A glutamate on a helix of the target, a PRD domain-containing protein from Clostridiaceae, sits beside a patch of largely hydrophobic side chains, and a 125-residue nanobody is modelled against both. All structures and binding effects described here are computed, and none has been measured.

Target sequence: MEYLNLIKNNLKIDGNKLKDIEKDIEHVNSVLVKYNINFEDHFAISFWNHIISFIDRAKNNEFVDVLGEDMVSELSEDAIKIAIELFSDIFTRYGREQNLSEIYLVSIHIQVAKQNL

Starting nanobody: QVQLQESGGGLVQAGGSLRLSCAASGHTSSIFGVGWFRQAPGKEREFVGAILVRVGITSYADSVKDRFTISRDNAKNTVYLEMNNLKPEDTAVYYCAAGRRLRAFGPNPNDYDYWGQGTQVTVSS

The predicted pose of the binder on its target:
């Protein structure tokens, strides 16, 4: 399934907002393709909703709360590495320093996609 | 230490709806996943569905897919099970369970560290 059709058909995002963040969406997809990350449809919907919400937080400098050390220890280094690449250019685009809590949250999505539960 | 308390159970007519709540207290920042299980009299405990609370990813047993929805309110440390189009075979005691590991997302009860007391749901025909 093409990711743009999934976003348009399943997420509550208006067309002007989607066009505004199109480059960020394209970058995220290119990283997913690079690492061969494939989501089942319902996980894909959750992932892209998270990405869109993250971009809003980056625009507004309103990042998520710190994750506990016990949660971080459950995340694989591989998922974290991919998550860093997913978000690094987005942090730069909006003039933000790298936020580890945001990286760790999206790592959960990557880890679920790889079925590394 | 985490304590879980279910509420919202009761008697409902077939075809009706109920929403269960699972309120967590204590060391809730350590919770990765919350699962819903149910047990009818004389039957084994059955997985209903689960949510990874920090990201909102959900999974459901086939028997309840498309009828049940799990959601969360992290500000209240509460997970919900919204049950629609209820059938007499949905009659059971419903338990919420929480786990500290990412594996607390599937049907294996051993992946969940904390359990609620249960709330009765009765669906009359």
């Amino acid at each position: 399934m093409e990711y743009l059709n999934l976003i348009k058909n399943n997420l509550k995002i208006d067309g002007n907002k989607l066009k505004d963040i199109e480059k960020d969406i394209e970058h995220v997809n290119s990283v997913l393709v690079k690492y061969n990350i494939n989501f089942e449809d319902h996980f894909a919907i959750s992932f892209w909703n998270h990405i869109i919400s993250f971009i809003d937080r980056a625009k507004n400098n309103e990042f998520v709360d710190v994750l506990g050390e016990d949660m971080v220890s459950e995340l694989s280094e591989d998922a974290i590495k991919i998550a860093i690449e997913l978000f690094s250019d987005i942090f730069t685009r909006y003039g933000r320093e790298q936020n580890l809590s945001e990286i760790y949250l999206v790592s959960i999505h990557i880890q679920v996609a790889k079925q590394n539960l | 230490q985490v304590q879980l308390q279910e509420s919202g159970g009761g008697l409902v007519q077939a075809g009706g709806s109920l929403r269960l709540s699972c309120a967590a207290s204590g060391h809730t920042s350590s919770i990765f996943g919350v699962g819903w299980f149910r047990q009818a009299p004389g039957k084994e405990r059955e997985f209903v569905g689960a949510i990874l609370v920090r990201v909102g990813i959900t999974s459901y047993a086939d028997s309840v897919k498309d009828r049940f929805t799990i959601s969360r309110d992290n500000a209240k440390n509460t997970v919900y099970l919204e049950m629609n189009n209820l059938k007499p075979e949905d009659t059971a005691v419903y338990y919420c369970a929480a786990g500290r590991r990412l594996r607390a997302f599937g049907p294996n009860p051993n992946d969940y560290d904390y359990w609620g007391q249960g709330t009765q749901v009765t669906v009359s025909s």

Residues are numbered sequentially along each chain, not by an antibody scheme. The glutamate, target Glu74, contacts binder Phe32 in CDR1 and Arg101 and Leu102 in CDR3. Phe32 also rests on target Met71 and Ile108. In CDR2, Arg54 lies against target Met71, Val55 against Leu105, Ile108 and His109, and Ile57 against Phe43, His109 and Val112. Binder Phe105 meets target Phe43 and Leu117.

Every change is in the binder. Each mutant is built from and compared with the baseline, the best design so far.

## Mutant 1

Phe32Asp + Leu52Asp + Arg101Tyr greatly reduces predicted binding. No reliable pose emerges, so the explanation rests on the old contacts. Asp32 would put negative charge beside target Glu74, while Tyr101 removes a positive charge there. Asp52 replaces a CDR2 leucine that grazes the nonpolar target residues Ile108 and Val112.

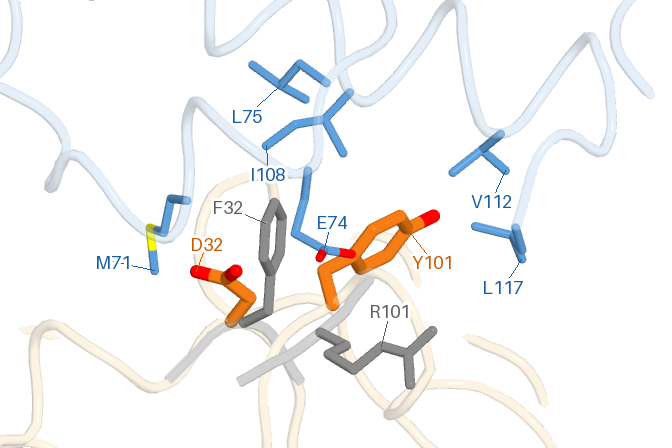
Phe32Asp and Arg101Tyr on the baseline pose near target Met71, Glu74 and Ile108, with old side chains gray, new ones orange and target residues blue. Here and below, any dashes link polar atoms that lie close in one sampled model; the discussion ignores those that don't recur across predictions.

## Mutant 2

With Ser30Gly + Arg101Gly, the modelled interaction gets much weaker. The binder has no dependable placement. Ser30 in CDR1 only brushes target Met71, so losing the arginine against Glu74 is the likelier cause, although both glycines could also loosen their loops.

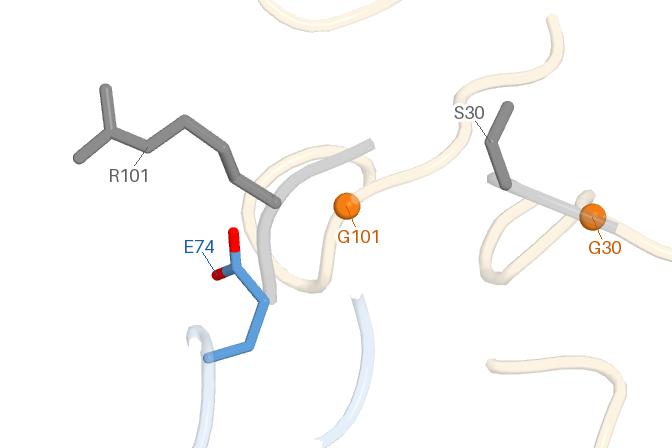
Arg101Gly and Ser30Gly, with target Glu74.

## Mutant 3

Phe32Ile + Val55Ile sharply lowers predicted binding. The complex cannot be modelled with confidence, though both positions stay hydrophobic. Branched Ile32 may fit poorly where the ring lies on target Met71, Glu74 and Ile108, or the larger Ile55 may crowd target Leu105, Ile108 and His109.

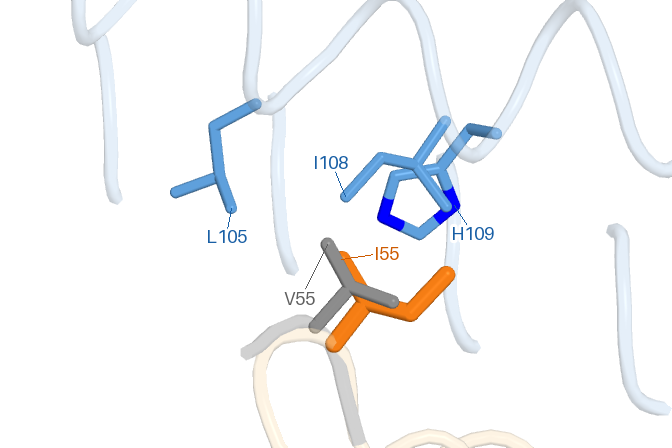
Val55Ile beside target Leu105, Ile108 and His109.

## Mutant 4

For Ser30Gly + Leu102Asp, predicted binding is heavily reduced. The pose becomes uncertain. Leu102 hydrogen-bonds to target Glu74 through its backbone and lies against Gln111 and Leu117. Aspartate would give up that nonpolar surface and bring like charges together, though a contribution from Gly30 cannot be excluded.

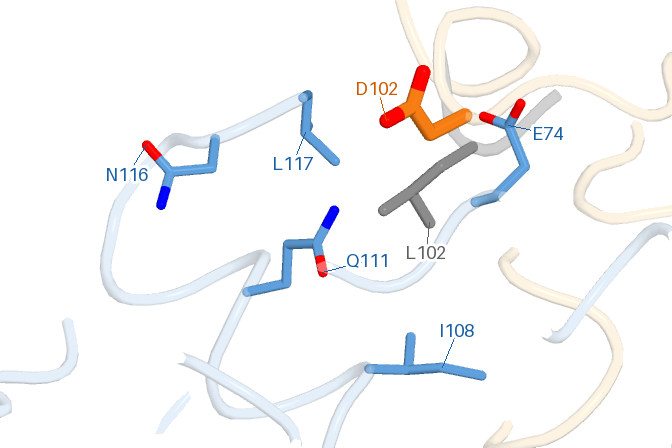
Leu102Asp on the baseline pose near target Glu74, Gln111 and Leu117.

## Mutant 5

Arg101Ala + Arg103Ser makes the modelled interaction far weaker. No convincing pose remains. Arg103 has no lasting target contact, which points toward the loss of Arg101 at target Glu74. Removing both positive charges may also make CDR3 less attractive to this acidic spot.

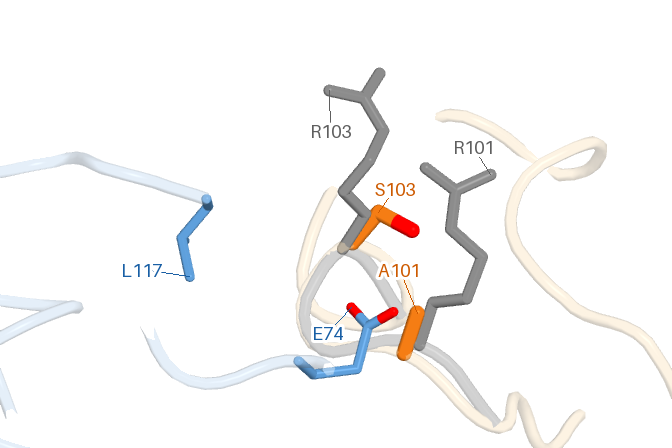
Arg101Ala and Arg103Ser on the baseline pose, with target Glu74 and Leu117.

## Mutant 6

Arg100Asn + Leu102Met improves predicted binding. Arg100 only skims target Glu74, and Asn100 makes no steady contact. Met102 keeps the backbone hydrogen bond to Glu74 and the contact with Gln111, and now lies against Glu74 in place of Leu117. Its flexible side chain may fit well here, or Asn100 may help the loop settle; the two are not separated.

Both changes enter the baseline, in which Arg101 forms a salt bridge with target Glu74.

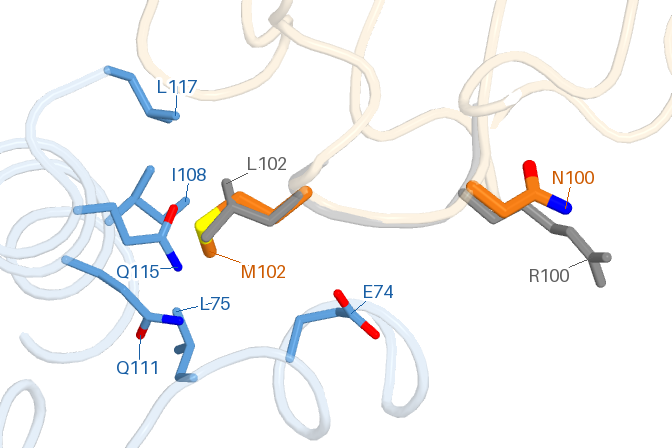
Leu102Met and Arg100Asn near target Glu74, Gln111 and Leu117.

## Mutant 7

After Phe32Leu + Met102Leu, predicted binding is essentially unchanged. Leu32 still touches target Met71 and Glu74 but falls short of Ile108. Leu102 keeps its backbone bond and reaches target Ile108 and Leu117 instead of Gln111, while binder Arg54 leaves target Leu67. Gains and losses may cancel, and leucine appears tolerable at both positions in this pairing. The baseline stays as it is.

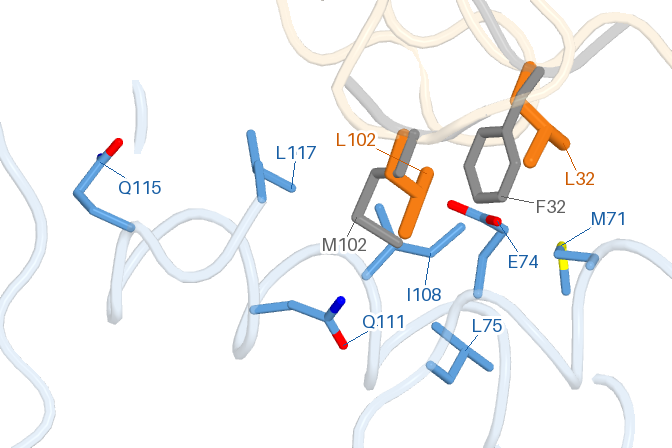
Met102Leu and Phe32Leu among target Met71, Glu74, Ile108 and Leu117.

## Mutant 8

Phe32Tyr + Leu52Val + Arg101Lys strongly reduces predicted binding. Although each change is conservative, no trustworthy pose is found. Lysine keeps the charge but lacks the reach and hydrogen-bonding geometry that arginine offers target Glu74. The added hydroxyl at 32 or the shorter side chain at 52 could also be responsible.

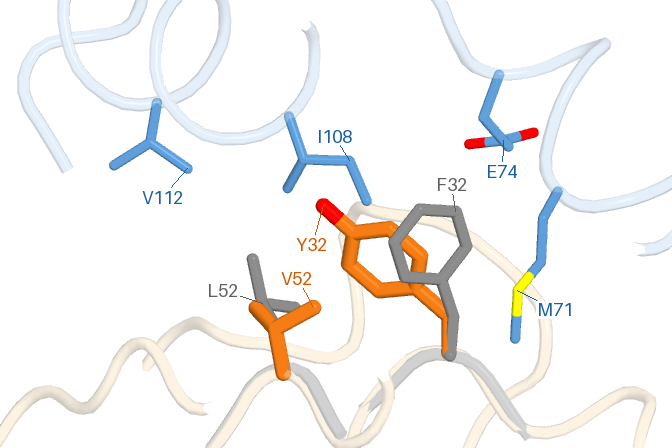
Phe32Tyr and Leu52Val on the baseline pose near target Met71, Glu74, Ile108 and Val112.

## Mutant 9

The modelled interaction with Phe32Leu + Phe105Trp is much weaker. Trp105 keeps target Phe43 and adds His109, but the pose shifts and Leu32 retains only Glu74. Binder Val55 leaves target Leu105 and His109 for Leu67, and Arg54 moves from Leu67 to Asp70 and a salt bridge with Glu74.

Since Leu32 is tolerated in mutant 7, albeit alongside Leu102, the bulky tryptophan is the likelier cause, perhaps displacing CDR2 from its hydrophobic seat.

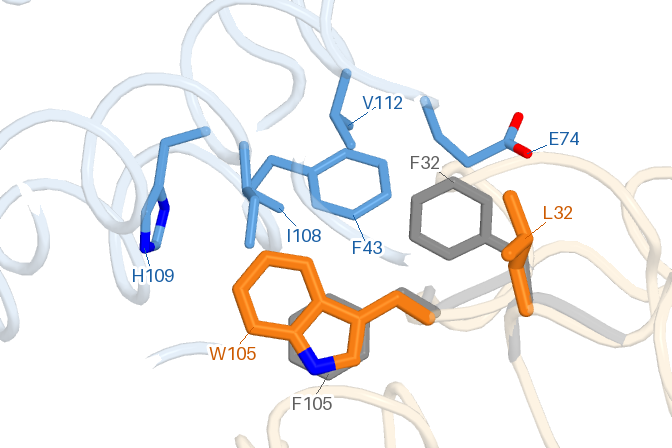
Phe105Trp and Phe32Leu near target Phe43, Glu74 and His109, with the old binder laid onto the new pose.

## Mutant 10

Phe32Trp + Asn100Gly + Arg101Asp cuts predicted binding severely. The binder's position is unresolved. Asp101 would turn the salt bridge with target Glu74 into a repulsion. Trp32 may also be too large for the surface at target Met71 and Ile108, and Gly100 may add flexibility.

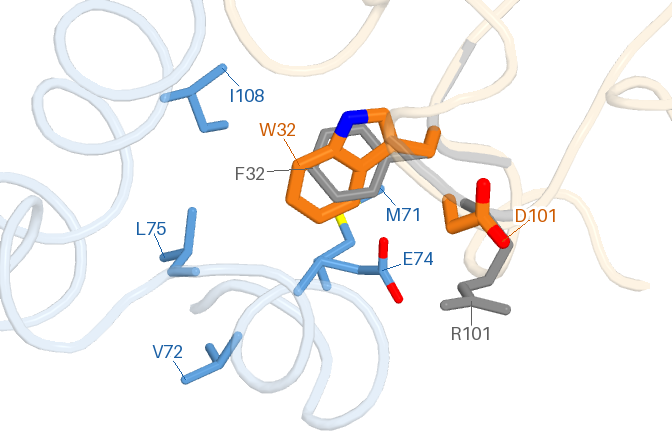
Phe32Trp and Arg101Asp on the baseline pose near target Met71, Glu74 and Ile108.

## Mutant 11

With Arg54Tyr + Met102Leu + Phe105Pro, the modelled interaction gets stronger. Tyr54 gives up the arginine's hydrogen bond to the backbone of target Asp65 and its contact with Leu67, keeps Met71 and gains Ile108. An aromatic ring plausibly suits this nonpolar patch. Leu102 adds contact with target Ile108 and a backbone hydrogen bond to Gln115, while compact Pro105 still meets Phe43.

In CDR1, His27 and Ser29 now hydrogen-bond to target Asp70, though Phe32 loses Ile108. No single change can be credited, and all three are carried forward, restoring the original leucine at 102.

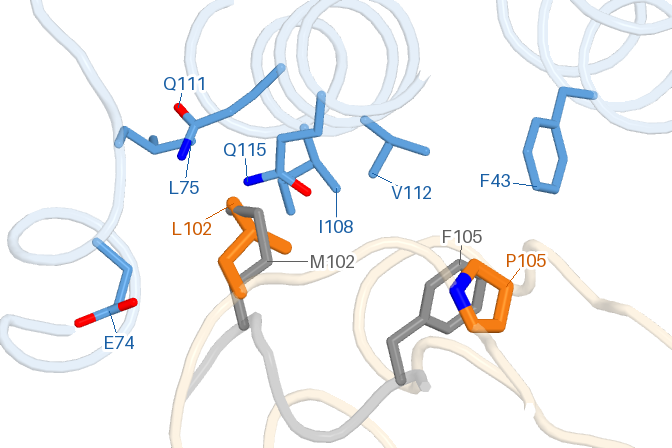
Met102Leu and Phe105Pro near target Phe43, Glu74, Ile108 and Gln115.

## Mutant 12

Under Phe32Arg + Leu52Gly, predicted binding drops steeply. No pose is well supported. Arginine might seem a match for target Asp70 and Glu74, but it replaces a ring that lies against both and against Met71. Gly52 also removes a side chain that may support CDR2.

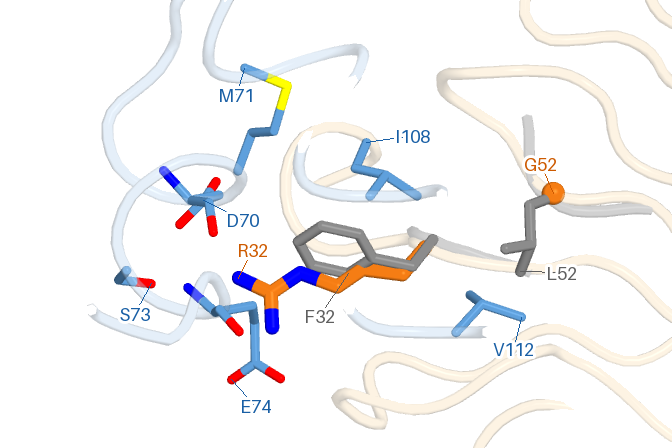
Phe32Arg and Leu52Gly on the baseline pose near target Asp70, Met71, Glu74 and Ile108.

## Mutant 13

Ser29Phe + Arg101Glu leaves the modelled interaction far weaker. The binder adopts a different pose, with Phe29 on target His42 and Glu101 just grazing Asn49, His50 and Ser53. The Ser29 hydrogen bond to target Asp70 and the salt bridge to Glu74 are both gone. Charge reversal at 101 plausibly drives the move, but phenylalanine also lacks the serine's hydroxyl.

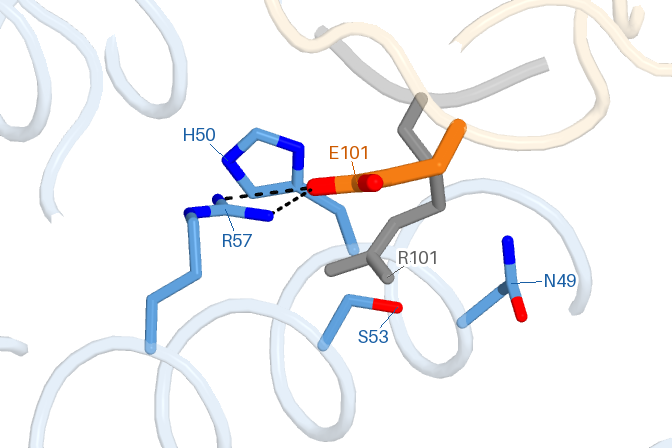
Arg101Glu near target Asn49, His50 and Ser53, with the old binder laid onto the new pose.

## Mutant 14

Predicted binding with Leu52Asp + Thr58Gly is greatly reduced. The binder cannot be placed reliably. Leu52 is only marginally in touch with target Ile108 and Val112, as is Thr58 with His42 and Phe43, so lost contacts explain little. A charge beside nonpolar surface, or a less ordered CDR2, may be the cost.

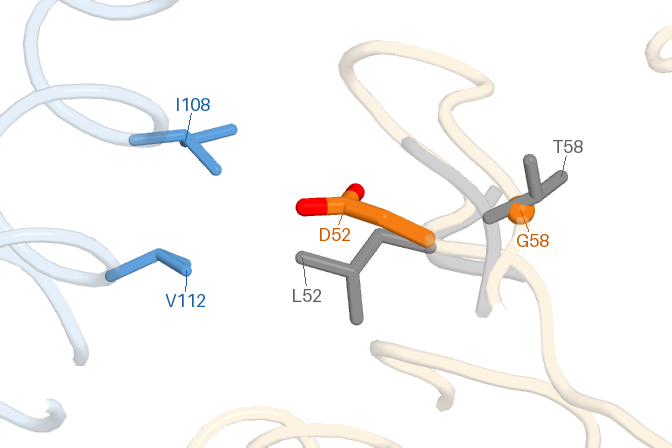
Thr58Gly and Leu52Asp on the baseline pose, with target Ile108 and Val112.

## Mutant 15

Val53Pro + Asp113Lys strengthens the modelled interaction. Neither position, in CDR2 and CDR3 respectively, contacts the target steadily before or after. Binder Tyr54 gains target Leu105, while Leu102 stops lying against Glu74 but keeps its backbone bond. The contacts do not clearly explain the gain: proline may stiffen CDR2, or lysine may make the overall charge more favorable. Both changes join the baseline.

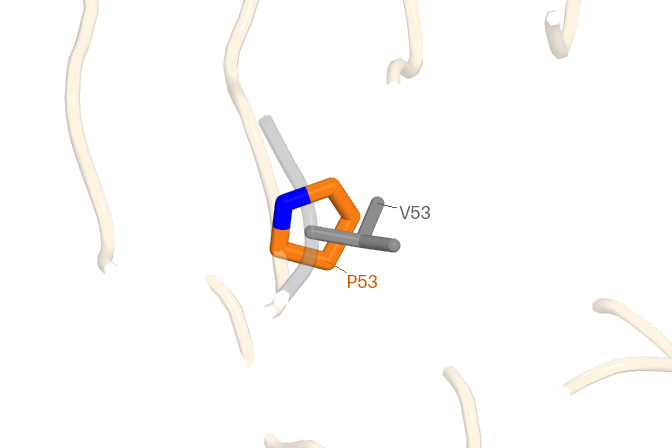
Val53Pro, with no target residue close enough to be drawn.

## Mutant 16

With Leu102Pro + Ala104Pro, predicted binding falls a long way. The model gives no credible pose. Proline has no backbone NH, so position 102 could no longer donate a hydrogen bond to target Glu74, and the leucine's fit against Ile108 and Gln111 would be lost. Pro104, replacing an alanine that skims target Val112 and Gln115, may further distort CDR3.

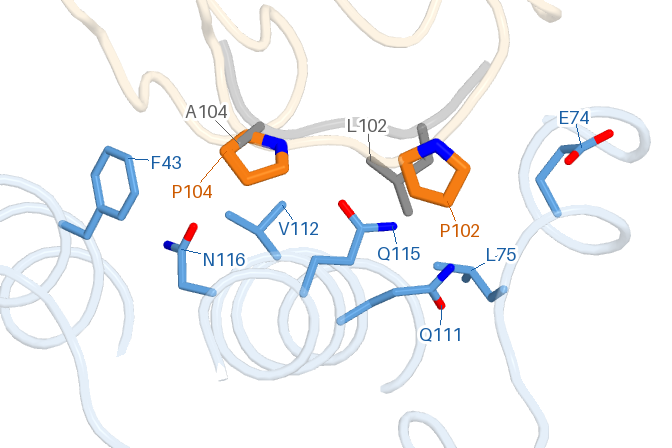
Leu102Pro and Ala104Pro near target Glu74, Gln111, Val112 and Gln115.

## The resulting design

Mutant 15 is the best overall, with a confidently modelled interface and predicted binding far above the start. Its net changes are Val53Pro + Arg54Tyr + Arg100Asn + Phe105Pro + Asp113Lys.

Final nanobody: QVQLQESGGGLVQAGGSLRLSCAASGHTSSIFGVGWFRQAPGKEREFVGAILPYVGITSYADSVKDRFTISRDNAKNTVYLEMNNLKPEDTAVYYCAAGNRLRAPGPNPNDYKYWGQGTQVTVSS

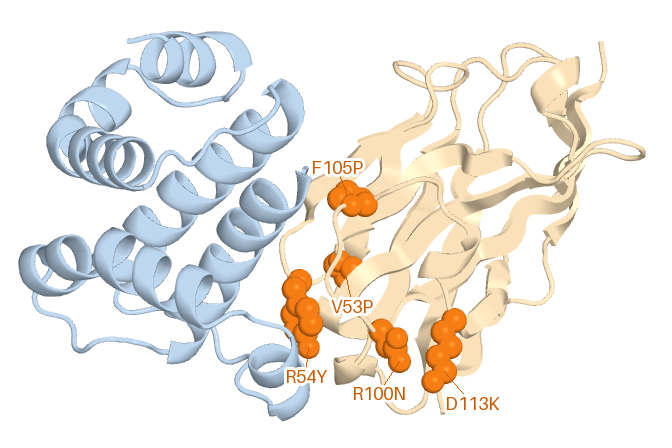
The final complex, with the target pale blue, the binder pale orange and side chains that differ from the start as orange spheres.

## What the target favors

The predictions favor a binder that engages target Glu74 with arginine at 101 and a free backbone NH at 102, on leucine or methionine. Every mutant replacing Arg101 has much weaker predicted binding, even with lysine, though each carries other changes. At target Asp70, the favored partners are the hydrogen-bonding His27 and Ser29.

The remaining interface is largely hydrophobic. Binder Phe32 covers target Asp70, Met71 and Glu74, with leucine tolerated in one pairing. Tyr54 and Val55 cover target Leu105 and Ile108, Val55 and Ile57 meet His109, and Ile57 and the compact Pro105 rest on Phe43. Asn100, Pro53 and Lys113 accompany predicted gains without steady contacts of their own.

Because changes are tested only in combination, the warnings are inferences. The predictions disfavor acidic residues at binder positions 32, 52, 101 and 102, proline in the 102 and 104 pair, tryptophan at 105, and shrinking Leu52.